Engineer: The target is a hemerythrin-like domain-containing protein from Pseudomonadota: MLRALEDRINRIEAAISAGEALINGPLPTGAELAKRALEAGLMVGAYQLHVQREFFDRYATHPDPEVRDTAEALRRECSALRGQLHGSVRKTAAEAPDPNHFARTARLYNAAFRSHFGKVRALVARVEGQPG

The starting binder is a nanobody: QVQLQESGGGLVQAGGSLRLSCAASGSLFIILAMGWYRQAPGKQRELVAAIALDGRKKYANSVKGRFTISRDNAANTVYLQMNSLKPEDTAVYYCNVKVRGEDDRLVDYWGQGTQVTVSS

Folding the sequences together gives this model.
């Protein structure tokens, strides 16, 4: 695992955990909801930039075709999840936010990104942890 | 809880083109896969094309090279560009989406269908 990629994933997972603590308590105002949605979009965008440079470009030429195919599938999965999140954020901004609906939507995407990050970590561990 | 709006069907001369679209609306879901099926009178419904969350595409052999599937993840919309249409492509075309809802439930949703008629 490249250090910059792992650091990015760790920051996003920490933000997810902090966000879940907030939405499991008294729900935030409309202004705080908009701020959280923007921050989530920016973090996923930064992650996607890093994973392109540090992971997909590197693994795209890996000799094992399973590593190449898995890395490409993960790249496309990240892009698709980001696209759907972006659409969700725009709808929330346009339709005056309901804090409970926002919290349920956030939990849905948090689970999806955690699953995605687990797959990225698993691939990196398999490739970089191999003897020799 | 997911509603599908299909459009783009109609009557076209053989050799012509149509573009189908299907927009998914609603909330509290992530769309995993989107696709198009078709059913001609007296025949079973068959897959035409599908596109996965990771962008991988699948086509029926009879349409490969003529039809192109794509998706817009921000708009939750799938498109089917149908070129070089043949009378054999005449059918009702159904949008299908597979979603992940709350609690990891996987659910299929189907559109009401749009007629495509290709005249010789």
């Amino acid at each position: 695992m490249l250090r910059a990629l792992e650091d990015r994933i760790n920051r996003i997972e920490a933000a997810i955990s902090a966000g879940e603590a907030l939405i499991n308590g008294p729900l935030p105002t409309g202004a705080e909801l908009a701020k959280r949605a923007l921050e989530a979009g920016l973090m996923v965008g930064a992650y996607q930039l890093h994973v392109q440079r540090e992971f997909f470009d590197r693994y795209a030429t890996h000799p094992d075709p399973e590593v190449r195919d898995t890395a490409e599938a993960l790249r496309r999965e990240c892009s698709a999840l980001r696209g759907q999140l972006h659409g969700s954020v725009r709808k929330t901004a346009a339709e005056a936010p309901d804090p409970n609906h926002f919290a349920r939507t956030a939990r849905l995407y948090n689970a999806a990104f955690r699953s995605h990050f687990g797959k990225v970590r698993a691939l990196v561990a398999r490739v970089e942890g191999q003897p020799g | 809880q997911v509603q599908l709006q299909e459009s783009g069907g109609g009557l076209v001369q053989a050799g012509g083109s149509l573009r189908l679209s299907c927009a998914a609306s609603g909330s509290l879901f992530i769309i995993l896969a989107m696709g198009w099926y078709r059913q001609a009178p007296g025949k079973q419904r068959e897959l035409v094309a599908a596109i996965a969350l990771d962008g991988r595409k699948k086509y029926a052999n009879s349409v490969k090279g003529r039809f192109t599937i794509s998706r817009d993840n921000a708009a939750n919309t799938v498109y089917l560009q149908m070129n070089s249409l043949k009378p054999e492509d005449t059918a009702v075309y159904y949008c299908n989406v597979k979603v992940r809802g709350e609690d990891d439930r996987l659910v299929d949703y189907w559109g009401q269908g749009t007629q495509v008629t290709v005249s010789s």

How does it sit?

Analyst: All structures and binding effects here are computed predictions, plausible but unmeasured. Numbering runs sequentially along each chain, without an antibody scheme.

The nanobody lies against target helices. In CDR1, Ile30 packs against the target's Leu81, Leu108 and Tyr109, and Leu28 against target His101 and Arg104. Ser27 rests on and hydrogen-bonds to target His101, while the backbones of Gly26 and Ile31 hydrogen-bond to target Lys91 and Gln84, respectively.

In CDR2, Leu53 covers target Glu77, Ala80 and Leu81, and Asp54 meets target Ala73. Framework Asn73 lies on target Ala80, Gly83 and Gln84. In CDR3, Glu102 forms a salt bridge with target Arg104.

Engineer: What does R100L+L106P+V107R do in CDR3?

Analyst: Binder Arg100 grazes target Leu108, while Leu106 and Val107 have no steady partner. The design ranks far below the start, which remains the template. It has no reliable placement on the target. Proline may distort the loop, but the mutations aren't separated.

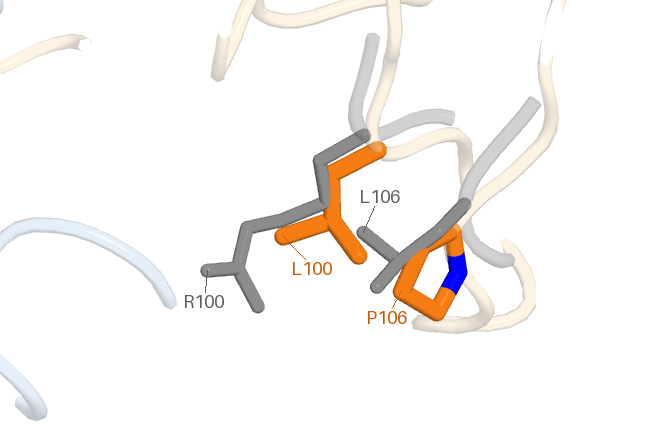
R100L and L106P, with old side chains gray and new ones orange; target residues, blue in other close-ups, are too distant to be drawn. In every panel, a dashed line is a polar contact in that particular model; some don't hold up in repeat predictions, and the text doesn't count them.

Engineer: And G26Q+S27A+F29L in CDR1?

Analyst: Gly26 and Ser27 hydrogen-bond to target Lys91 and His101, and Phe29 brushes target Leu108 and Tyr109. This design is predicted to bind far more weakly. Its position is uncertain, though losing serine's hydroxyl or glycine's backbone freedom could cost those bonds.

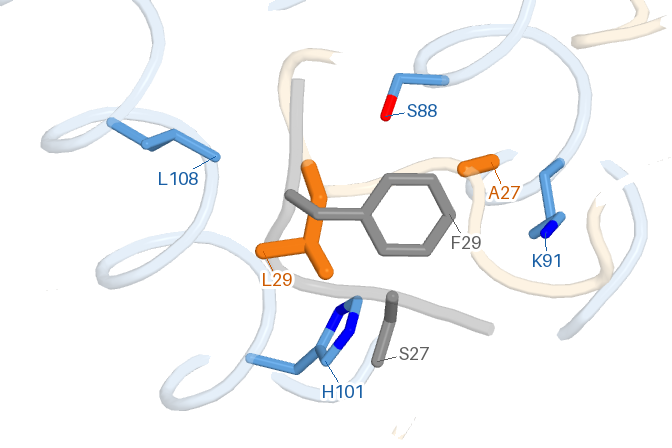
S27A and F29L, overlaid on the earlier pose, with target Ser88, Lys91, His101 and Leu108.

Engineer: What about D54N+K57I in CDR2?

Analyst: Asp54 rests on target Ala73, and Lys57 makes no lasting contact. The design ranks higher and becomes the template. Asn54 keeps the same partner and Ile57 gains none, so the contacts don't explain the gain. Removing a negative charge near target Glu77 might help.

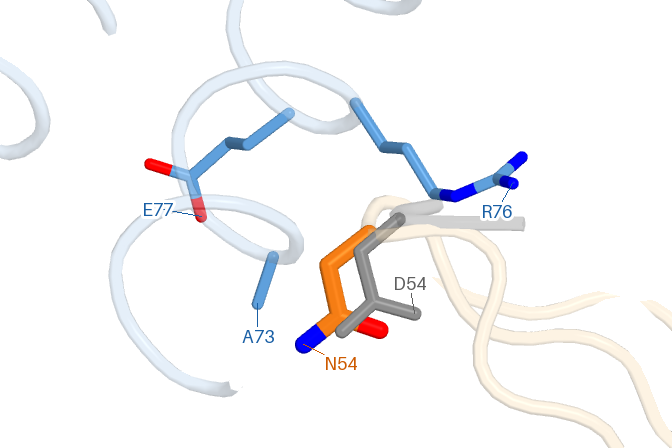
D54N beside target Ala73, Arg76 and Glu77.

Engineer: How does I30L+L53T+E102Q fare?

Analyst: Binder Ile30 and Leu53 cover the patch around target Leu81, while Glu102 packs and pairs with target Arg104. The design scores far below the template, and no pose is convincing. Threonine offers less nonpolar surface, glutamine cannot form the salt bridge, and leucine branches differently from isoleucine. Any of these could matter.

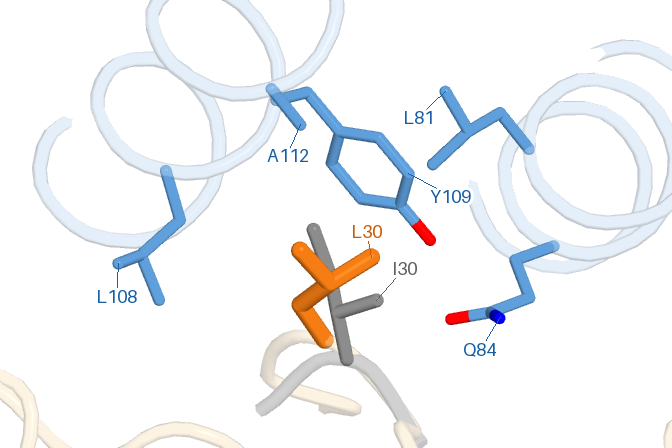
I30L among target Leu81, Gln84, Leu108, Tyr109 and Ala112.

Engineer: And L28F+I30T+I31L?

Analyst: Binder Leu28 leans on target His101 and Arg104, Ile30 occupies the hydrophobic patch, and Ile31's backbone bonds to target Gln84. The combination is predicted to be very damaging. No dependable contacts emerge, but polar threonine may suit that patch poorly, and phenylalanine may crowd the helix.

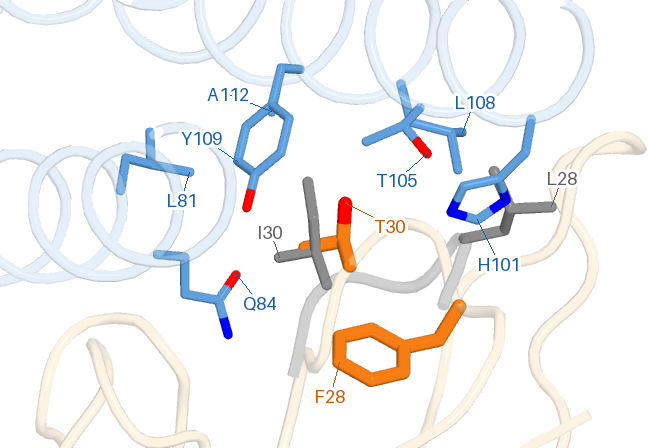
L28F and I30T with target Leu81, Gln84, His101, Thr105, Leu108 and Tyr109.

Engineer: What happens with F29Y+I31L+G101D?

Analyst: Binder Phe29 and Gly101 both skim target Leu108, and Ile31 holds its backbone bond to target Gln84. The design is predicted to bind much worse and cannot be placed with confidence. Added polarity near the target leucine could be costly. I31L also appears in the previous design, so a change in loop shape is another candidate.

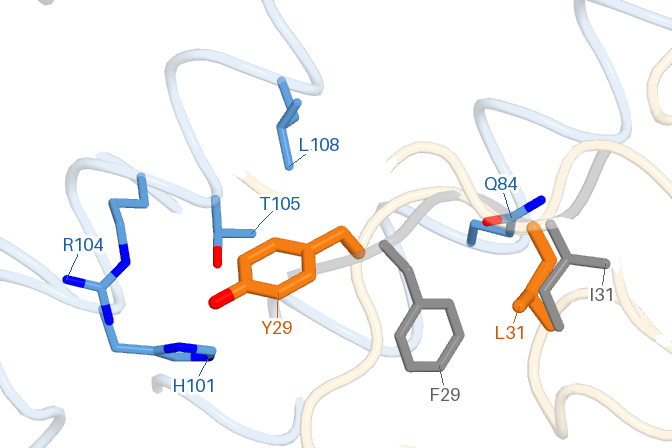
F29Y and I31L near target Gln84, His101, Arg104, Thr105 and Leu108.

Engineer: How about R100L+E102D+L106R?

Analyst: Binder Arg100 only grazes target Leu108, Glu102 packs and pairs with target Arg104, and Leu106 has no steady partner. This design is predicted to bind more tightly and becomes the template.

Leu100 now packs against target Leu108, and the shorter Asp102 keeps the salt bridge without the packing. Arg106 makes no stable contact. Matching leucine with leucine is a plausible source of the gain, though it isn't isolated. The result also suggests that L106P or V107R caused the earlier CDR3 loss.

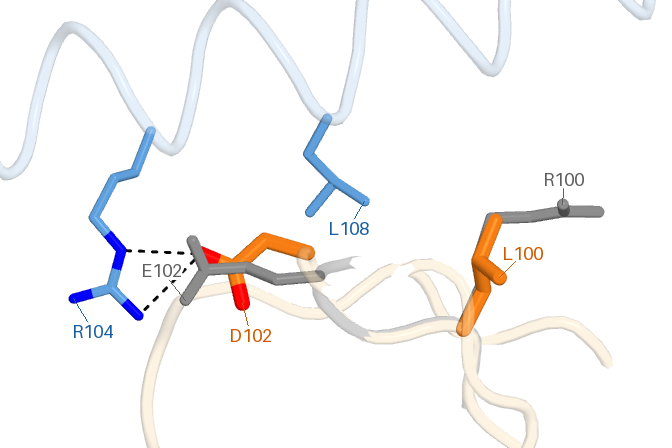
E102D and R100L with target Arg104 and Leu108.

Engineer: What does L28F+G55N+D102F do?

Analyst: Binder Leu28 contacts target His101 and Arg104, Gly55 brushes target Arg76, and Asp102 supplies the salt bridge. The design ranks far lower, with no trustworthy pose. Phenylalanine at 102 cannot pair with arginine's charge, and extra bulk at 28 or 55 may add to the cost.

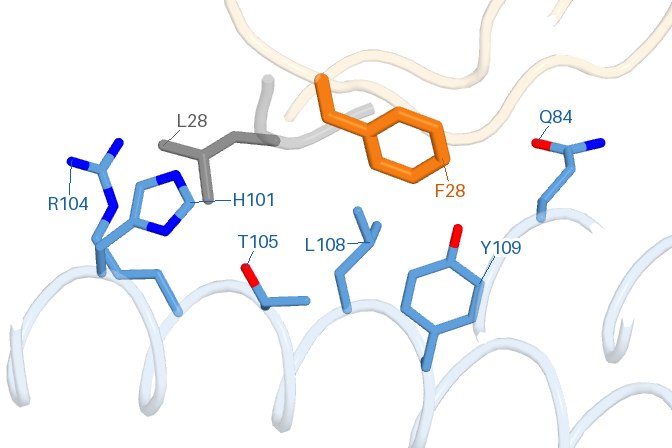
L28F, overlaid on the earlier pose, with target Gln84, His101, Arg104, Thr105, Leu108 and Tyr109.

Engineer: And N54D+G55Q+V99S?

Analyst: Binder Asn54 sits on target Ala73, Gly55 just reaches target Arg76, and Val99 has no regular contact. Predicted binding is much weaker, and the placement is unresolved. The restored charge may be unwelcome near target Glu77, or the other mutations may disturb their loops.

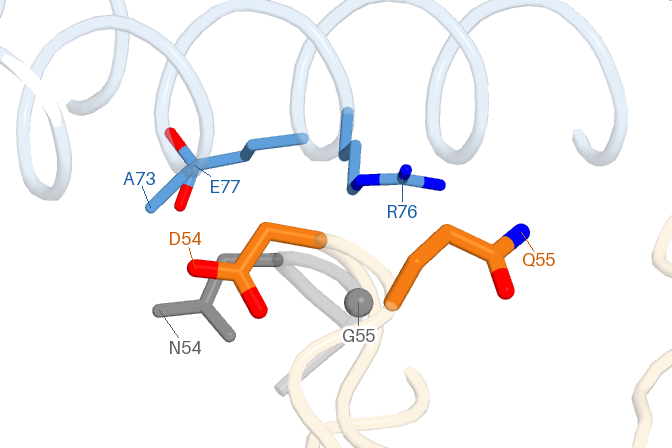
N54D and G55Q, overlaid on the earlier pose, with target Ala73, Arg76 and Glu77.

Engineer: What of S27A+L28I+N54H?

Analyst: Binder Ser27 hydrogen-bonds to target His101, Leu28 lies against target His101 and Arg104, and Asn54 meets target Ala73. The design scores far below the template.

Ala27 loses its contact. Ile28 keeps both partners and adds target Thr105, His54 stays on target Ala73, and binder Asn73 picks up target Gln84. The extra packing may fail to repay the lost hydrogen bond, or the branched isoleucine may itself fit awkwardly.

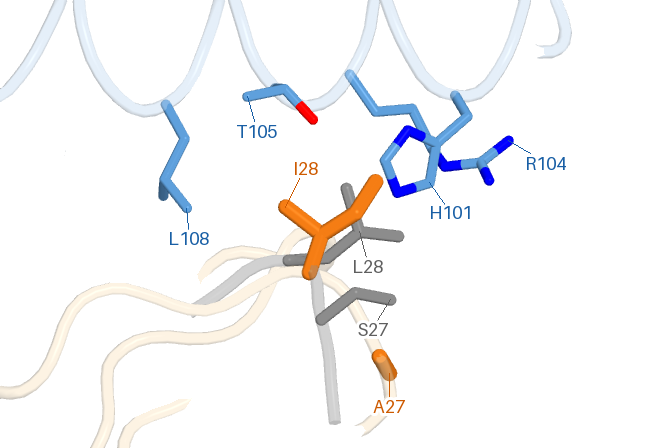
L28I and S27A beside target His101, Arg104, Thr105 and Leu108.

Engineer: How does N54D+D102G compare?

Analyst: Binder Asn54 touches target Ala73, and Asp102 pairs with target Arg104. The design is predicted to bind far worse. Gly102 loses the salt bridge and merely skims target Leu108. Asp54 now contacts target Glu77 as well as Ala73, and binder Asn73 again gains target Gln84. Breaking an attractive charge pair while bringing two acids together probably accounts for the drop.

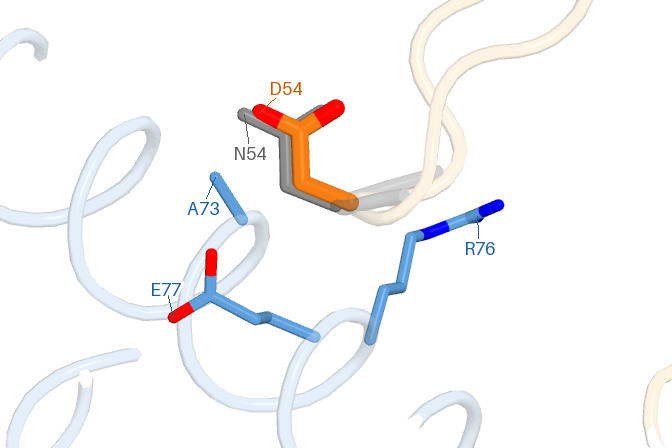
N54D with target Ala73, Arg76 and Glu77.

Engineer: And L53F+R56W?

Analyst: Binder Leu53 fits against target Glu77, Ala80 and Leu81, while Arg56 lightly touches target Asp69, Thr70 and Ala73. The pair is predicted to be strongly damaging, and no clear binding mode emerges. The rings may be too large for this helix face, and a positive charge near the target aspartate is lost.

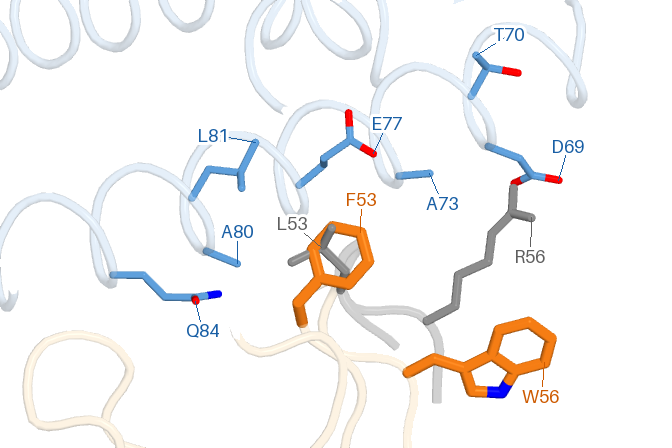
L53F and R56W along target Asp69, Thr70, Ala73, Glu77, Ala80, Leu81 and Gln84.

Engineer: What about L28G+D104R+V107Y?

Analyst: Binder Leu28 packs against target His101 and Arg104, while the binder's Asp104 and Val107 have no steady partners. The design ranks higher and becomes the template.

Gly28 only brushes target His101, Thr105 and Leu108. The binder's new Arg104 grazes target Arg107, Leu108 and Ala111, and Tyr107 makes no lasting contact. Binder Asp102 now packs against target Arg104 besides pairing with it. Removing the leucine may let that salt bridge settle, though the CDR3 mutations could contribute too.

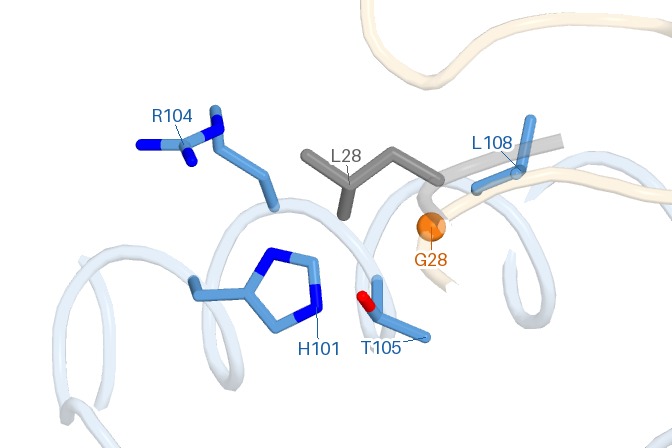
L28G beside target His101, Arg104, Thr105 and Leu108.

Engineer: How does G26Y+L100M do?

Analyst: Binder Gly26 bonds through its backbone to target Lys91, and Leu100 rests on target Leu108. The design is predicted to bind more weakly. Met100 preserves the packing, but Tyr26 loses the hydrogen bond and hardly reaches the lysine. That makes G26Y the likelier cause, perhaps because the bond needs glycine's flexibility.

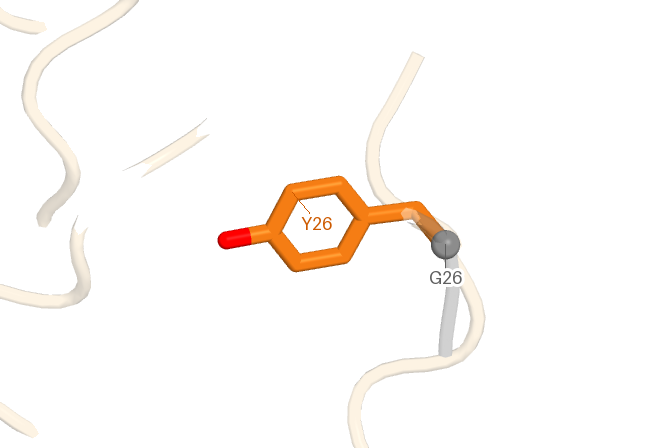
G26Y, with no target residue near enough to be drawn.

Engineer: And G28I+R104G?

Analyst: Both binder residues touch lightly, Gly28 around target His101 and Thr105, and Arg104 around target Arg107 and Ala111. The design scores far below the template and has no reliable pose. Isoleucine may crowd position 28, which would fit the other designs with isoleucine or phenylalanine there, but losing the arginine could also matter.

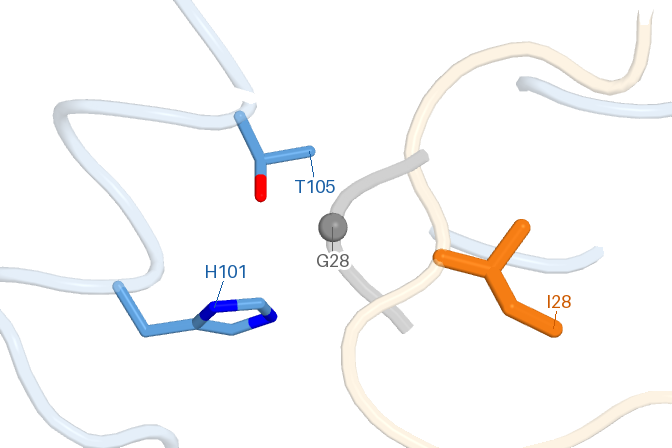
G28I with target His101 and Thr105.

Engineer: Which design is best overall?

Analyst: The one carrying L28G+D54N+K57I+R100L+E102D+D104R+L106R+V107Y. It ranks far higher than the start, and its interface is predicted with confidence: QVQLQESGGGLVQAGGSLRLSCAASGSGFIILAMGWYRQAPGKQRELVAAIALNGRIKYANSVKGRFTISRDNAANTVYLQMNSLKPEDTAVYYCNVKVLGDDRRRYDYWGQGTQVTVSS

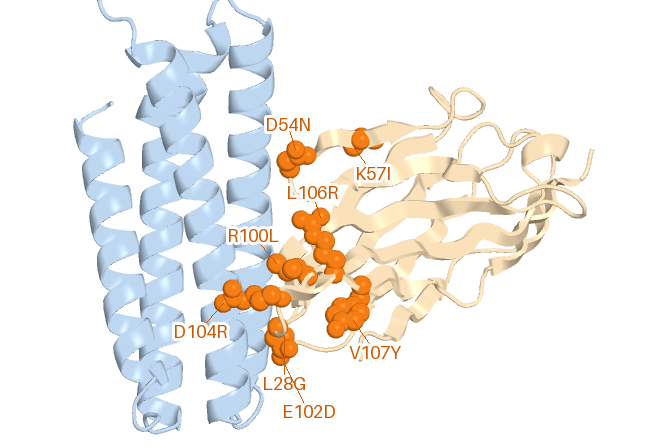
The final complex, with the target pale blue, the binder pale orange and side chains that differ from the start as orange spheres.

Engineer: What does this target want from a binder?

Analyst: The predictions favor medium-sized aliphatic side chains over the target's Leu81, Leu108 and Tyr109, supplied by binder Ile30, Leu53 and Leu100. Around that patch they favor an acid at binder position 102 for target Arg104, Ser27's hydroxyl for target His101, and backbone bonds from Gly26 and Ile31 to target Lys91 and Gln84. Neutral Asn54 and small Gly28 appear to suit the edges, while framework Asn73 rests on target Ala80 and Gly83.

Because the mutations come in groups, individual preferences remain inferences. On the binder, the predictions argue against polar replacements at 30 or 53, aromatic rings at 26, 28 or 53, isoleucine at 28, an acid at 54, and giving up the hydroxyl at 27 or the negative charge at 102.